Changing a minibinder against a DUF559 domain-containing protein

The binder covered a mixed surface on a DUF559 domain-containing protein from a Cloacimonadota bacterium: an exposed strand edge, hydrophobic patches on the neighbouring helices and a cluster of acidic side chains. Every structure and outcome here was computed, not measured.

Target sequence: MKYEKVSILSITKICRELRKNSTPSEKVFWEKVRAHRFMGLKFKRQEPIIFEYDNSKHFFVADFLCLNNKLIIEVDGKIHDYQKNHDKIRDNILTTLGYEVIRIKNEEVLNDVNLVMIKLKKKIDEMGKPCLSPTLSMERE

Starting binder, 71 residues in three helices: QEEEQAIEELRWLMRFQGLVPISPELMEALEEAADALRRLMAGEIPYEEFLEAFRRAKEQHQREFEEILRQ

In silico complex, binder last:
Amino acid sequence: MKYEKVSILSITKICRELRKNSTPSEKVFWEKVRAHRFMGLKFKRQEPIIFEYDNSKHFFVADFLCLNNKLIIEVDGKIHDYQKNHDKIRDNILTTLGYEVIRIKNEEVLNDVNLVMIKLKKKIDEMGKPCLSPTLSMERE
Amino acid sequence: QEEEQAIEELRWLMRFQGLVPISPELMEALEEAADALRRLMAGEIPYEEFLEAFRRAKEQHQREFEEILRQ
Repeated sequence: MKYEKVSILSITKICRELRKNSTPSEKVFWEKVRAHRFMGLKFKRQEPIIFEYDNSKHFFVADFLCLNNKLIIEVDGKIHDYQKNHDKIRDNILTTLGYEVIRIKNEEVLNDVNLVMIKLKKKIDEMGKPCLSPTLSMERE
Repeated sequence: QEEEQAIEELRWLMRFQGLVPISPELMEALEEAADALRRLMAGEIPYEEFLEAFRRAKEQHQREFEEILRQ
């Protein structure tokens, strides 16, 4: 691995800062998934995914990464109006790398995290199945 | 709160880094933004100073992303 120990150290330092300074929704969600509390699965937060693309090193940072099944959970804020195009490109790359991405709104977590966890369990149980009905998505609040 | 907003802004920026390759200029800008967040949360700088570091890192990323799209 020759793409610079300095860059890895920098990425690690930045991610550590984000872990120290979590938003309220991140804290609420983290309490539900940490220490194998959710379905016995192992989650990490603000976790870098380093990869090679087009002969260059890249990295994404996942809000939450489930190591057992390469599942990324993103808790979306309201900060950036142009997120949709960036998310589409990011998702295409992550899918090629074998990851699945589930997006949850900050408001859903803050309003009823238990409902979020119920919906998430259904989605995880159904991963790999043909197209699922909208009632099984995390889109509901 | 300005503190929550700053956390959200750095999270957003880190989420999309993989749209561009790692470069010394980008990593320097990201480290400056993260250090600014640390100092903001410690009460050492005002939110506007964090925003300037964040904006610099965001603009660096945006310039590199736009260059890739033109290729």

The first mutant was Met14Trp, and the predicted verdict was a greatly impaired binder. In the binder's first helix, Met14 had packed against target Ile14, Leu18, Phe59 and Val61, with a backbone hydrogen bond to Val61. Tryptophan lost that bond and the Phe59 contact, probably because its rigid rings fitted poorly.

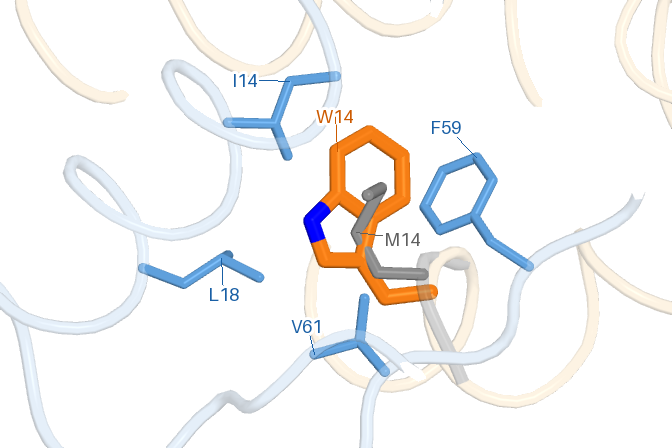
Met14Trp beside target Ile14, Leu18, Phe59 and Val61, with the old side chain gray, the new one orange and target residues blue. Here and below, any dashes link polar atoms that lie close in one sampled model; the discussion ignores those that don't recur across predictions.

Carrying Met27Leu, the binder was about level with the parent sequence in predicted binding. This second-helix side chain traded target Ser10 for Ser7, apparently an even exchange. Methionine stayed.

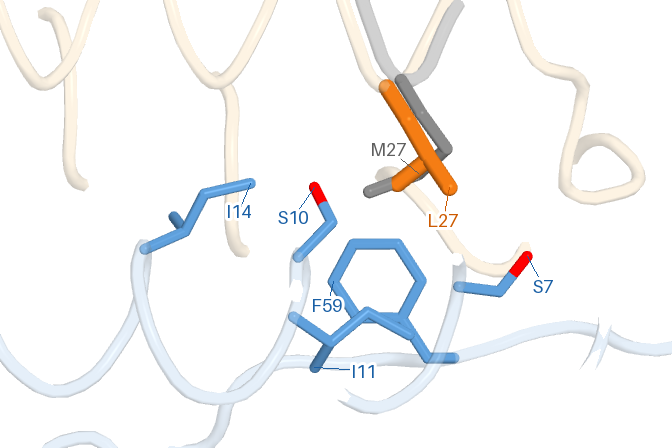
Met27Leu near target Ser7, Ser10 and Phe59.

According to the prediction, Gln17Lys/Arg38Gln/Phe65Ser made the binder far worse at holding the target. Lys17 left target Phe59 for salt bridges with Asp63 and Glu74, Gln38 only grazed target Glu17, and Ser65 gave up the aromatic packing on target His86 and Ile89. The whole binder shifted, and no single change could be blamed.

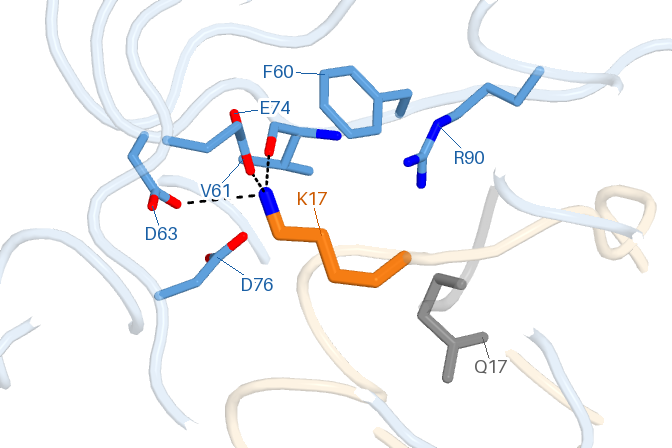
Gln17Lys near target Phe60, Val61, Asp63 and Glu74, with the old binder laid onto the new pose.

When Met14Leu was applied, predicted binding stayed flat, and the change was not kept. Leucine also lacked the backbone bond to target Val61 but retained all of methionine's packing partners, including Phe59. That suggested tryptophan's problem had been its fit more than the missing bond.

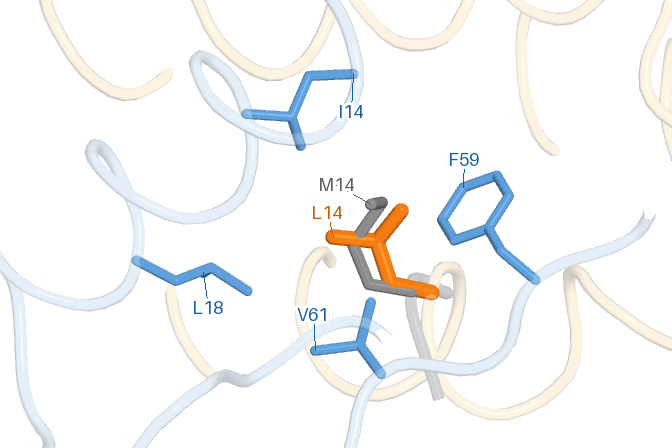
Met14Leu among target Ile14, Leu18, Phe59 and Val61.

For Gln17Val, the computed verdict was an improved binder, which became the parent sequence. Valine packed on target Phe59 as glutamine had, and binder Met27 now reached that ring too. A compact nonpolar side chain plausibly suited the aromatic surface better than a long polar one.

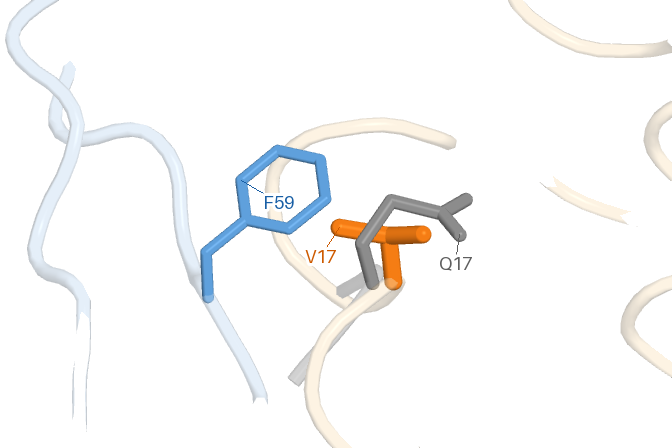
Gln17Val against target Phe59.

With Leu37Lys, modelled binding was essentially unchanged. Leucine had hardly reached the target from the second helix, whereas lysine made a salt bridge with target Glu17 and a hydrogen bond to Asn21. Binder Glu4 and Glu8 lost contacts, perhaps offsetting the gain, and Leu37 stayed.

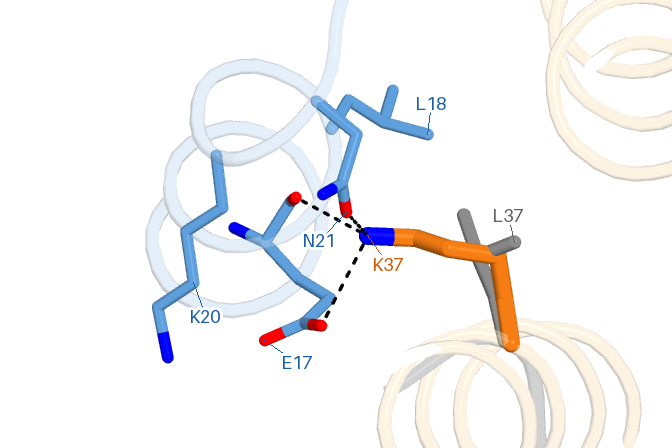
Leu37Lys near target Glu17 and Asn21.

Phe16Asp/Gly18Tyr/Arg38Leu was predicted to leave the binder with a much poorer hold. Asp16 replaced packing on target His86, Asp87 and Arg90 with a salt bridge to Arg90. Tyr18 kept glycine's backbone bonds and added packing on target Phe51, Phe60 and Ile93, among others, while Leu38 still touched target Glu17. Losing the ring at 16 or crowding at 18 could have been responsible, but the changes were not separated.

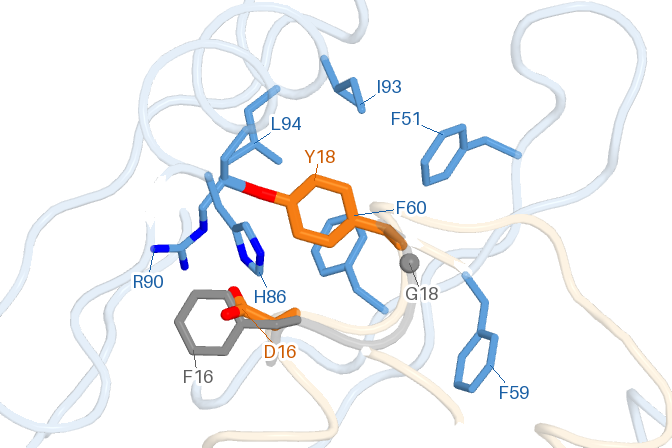
Gly18Tyr and Phe16Asp near target Phe51, Phe60, His86, Arg90 and Ile93.

Applying Glu4Phe left computed binding about where it was. Near the start of the first helix, glutamate had touched target Thr23 and Pro24. The ring met only Pro24, offered no evident advantage and was dropped.

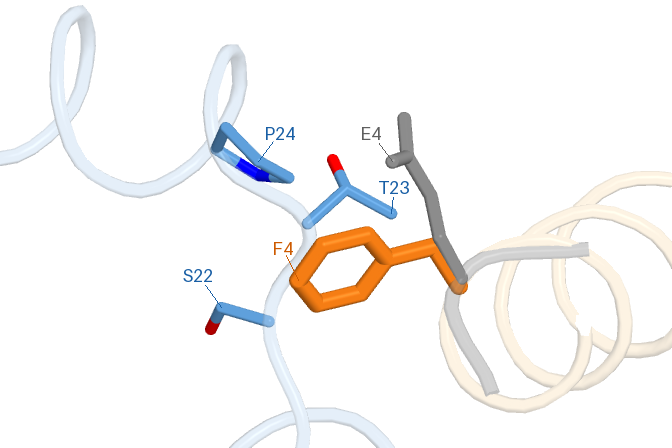
Glu4Phe beside target Thr23 and Pro24.

The predicted verdict on Glu9Arg/Phe16Tyr/Val17Thr was a better binder, and it became the parent sequence. Glu9 had lacked a steady partner, but arginine packed on target Ile79 and paired with Asp81. Tyr16 kept the ring's contacts, added target Tyr82 and hydrogen-bonded to Asp87. Thr17, shaped like valine, still packed on target Phe59 and also bonded to its backbone. The new hydroxyls seemed to add polar bonds without sacrificing packing, though the credit belonged to the set.

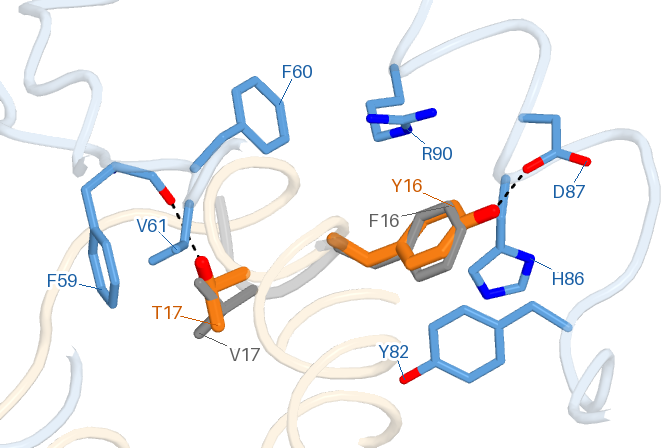
Phe16Tyr and Val17Thr near target Phe59, Tyr82, His86, Asp87 and Arg90.

Carrying Pro24Arg, the binder matched the parent sequence in expected binding. At the start of the second helix, arginine simply took over proline's packing on target Tyr3, and it was not adopted.

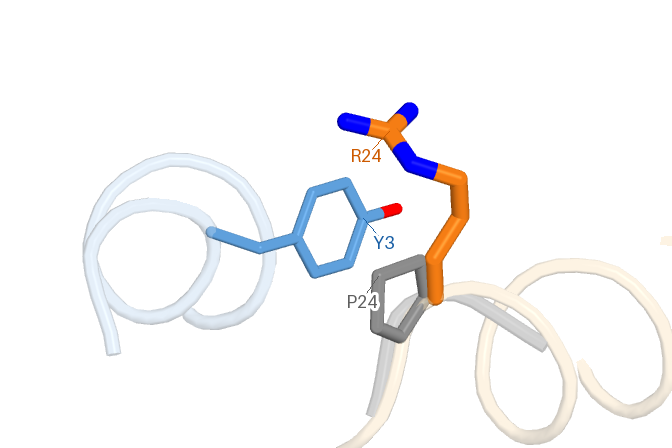
Pro24Arg beside target Tyr3.

By the prediction, Pro24Tyr made the binder no better or worse at holding on. Tyrosine only brushed target Tyr3, and binder Ile22 lost its contact there, so that patch seemed to matter little. Proline stayed.

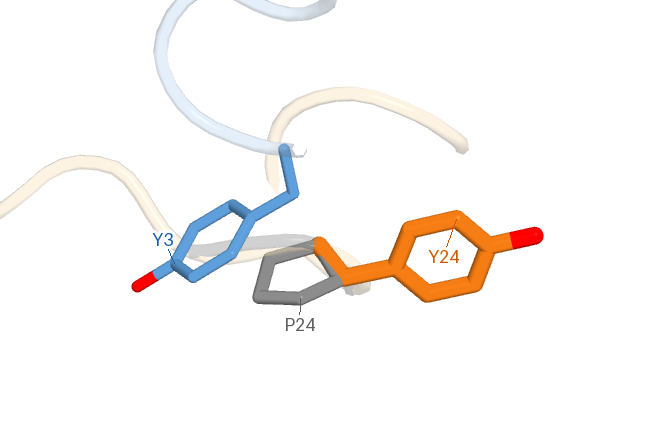
Pro24Tyr beside target Tyr3.

When Met27Tyr was introduced, predicted binding went down. The side chain kept target Phe59 but moved from Ser10 to Ser7. Leucine had made that move harmlessly in an earlier parent sequence, so the ring's bulk or hydroxyl was a likelier cause, although the contacts did not settle it.

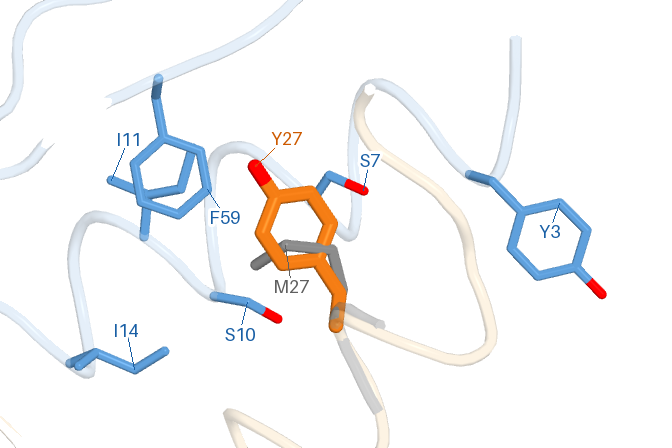
Met27Tyr near target Ser7, Ser10 and Phe59.

For Glu4Asn, the modelled verdict was an equivalent binder, so Glu4 stayed. Like phenylalanine, asparagine touched target Pro24 but not Thr23, suggesting a tolerant position. Binder Arg9 also lost its salt bridge to target Asp81 at no apparent cost.

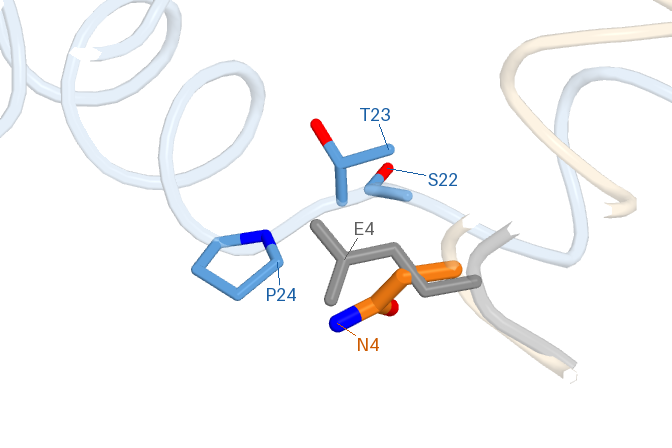
Glu4Asn beside target Thr23 and Pro24.

With Leu19Val/Leu37Asn/Lys58Arg, predicted binding was much like that of the parent sequence, which was retained. Val19 kept target Ile89 and Arg90 while exchanging His86 for Phe60, and Asn37 remained marginal. In the third helix, Arg58 lost lysine's salt bridge to target Asp81. New contacts from the first helix may have compensated.

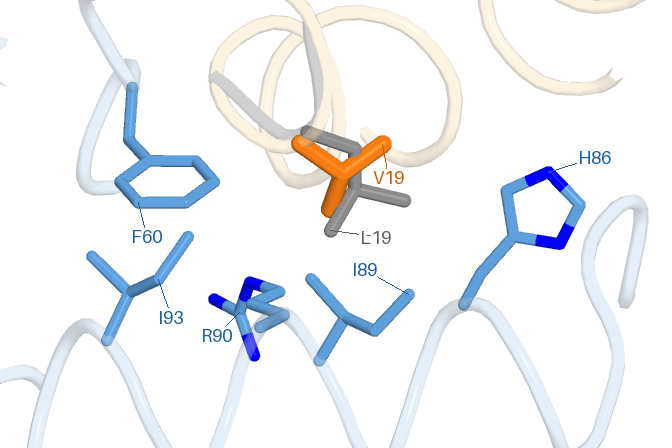
Leu19Val among target Phe60, His86, Ile89 and Arg90.

Glu8Ala was computed to make no real difference to the binder's hold. Glutamate had packed on target Thr23 and hydrogen-bonded to Asn106, while alanine touched Ile79 instead. The bond appeared dispensable, but the change was not kept.

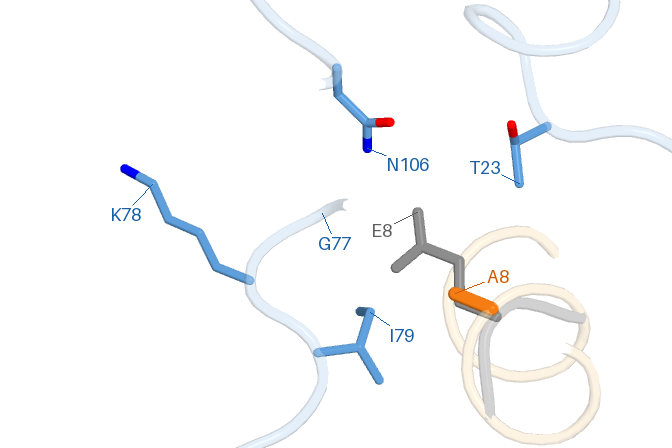
Glu8Ala near target Thr23, Ile79 and Asn106.

When Trp12Tyr was applied, expected binding held steady. Tryptophan had lain against target Asp81 and Tyr82, whereas tyrosine packed on Ile79 and bonded to the Gly77 backbone. This target loop apparently accepted either ring, and Trp12 stayed.

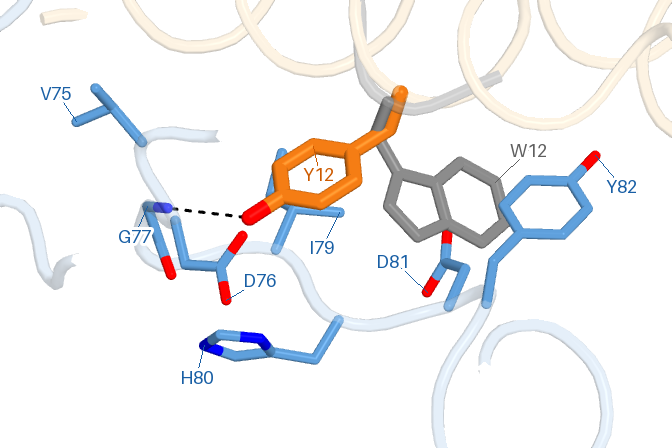
Trp12Tyr near target Gly77, Ile79, Asp81 and Tyr82.

The best design differed from the start by Glu9Arg/Phe16Tyr/Gln17Thr. It was predicted to bind far better, with a confidently modelled interface.

Final binder: QEEEQAIERLRWLMRYTGLVPISPELMEALEEAADALRRLMAGEIPYEEFLEAFRRAKEQHQREFEEILRQ

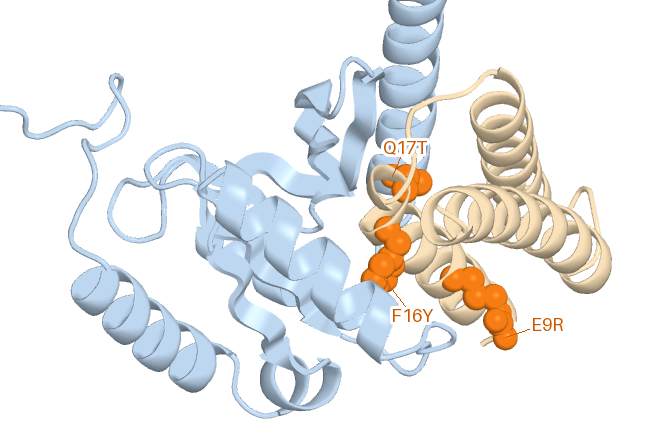
The whole final complex, with the target pale blue, the binder pale orange and side chains that differ from the start as orange spheres.

Overall, the predictions favored a first helix fitted closely to the target's strand edge around Phe59. Binder position 14 suited methionine or leucine, and 17 suited a small branched residue, valine or threonine. The best design also had an aromatic ring at 16, with Leu19 and Phe65, against the target helix carrying His86, Ile89 and Arg90. Binder Gly18 and Ile22 made backbone bonds to the strand, and Arg11 and Arg15 met target Glu26, Asp63 and Asp76, although none of these was tested alone.

Binder positions 4, 8, 12, 24 and 37 tolerated the changes tried, without a predicted gain. The predictions argued against large aromatics at 14 and 27, and against the combinations that stripped the ring from 16 or 65, even though both brought new salt bridges.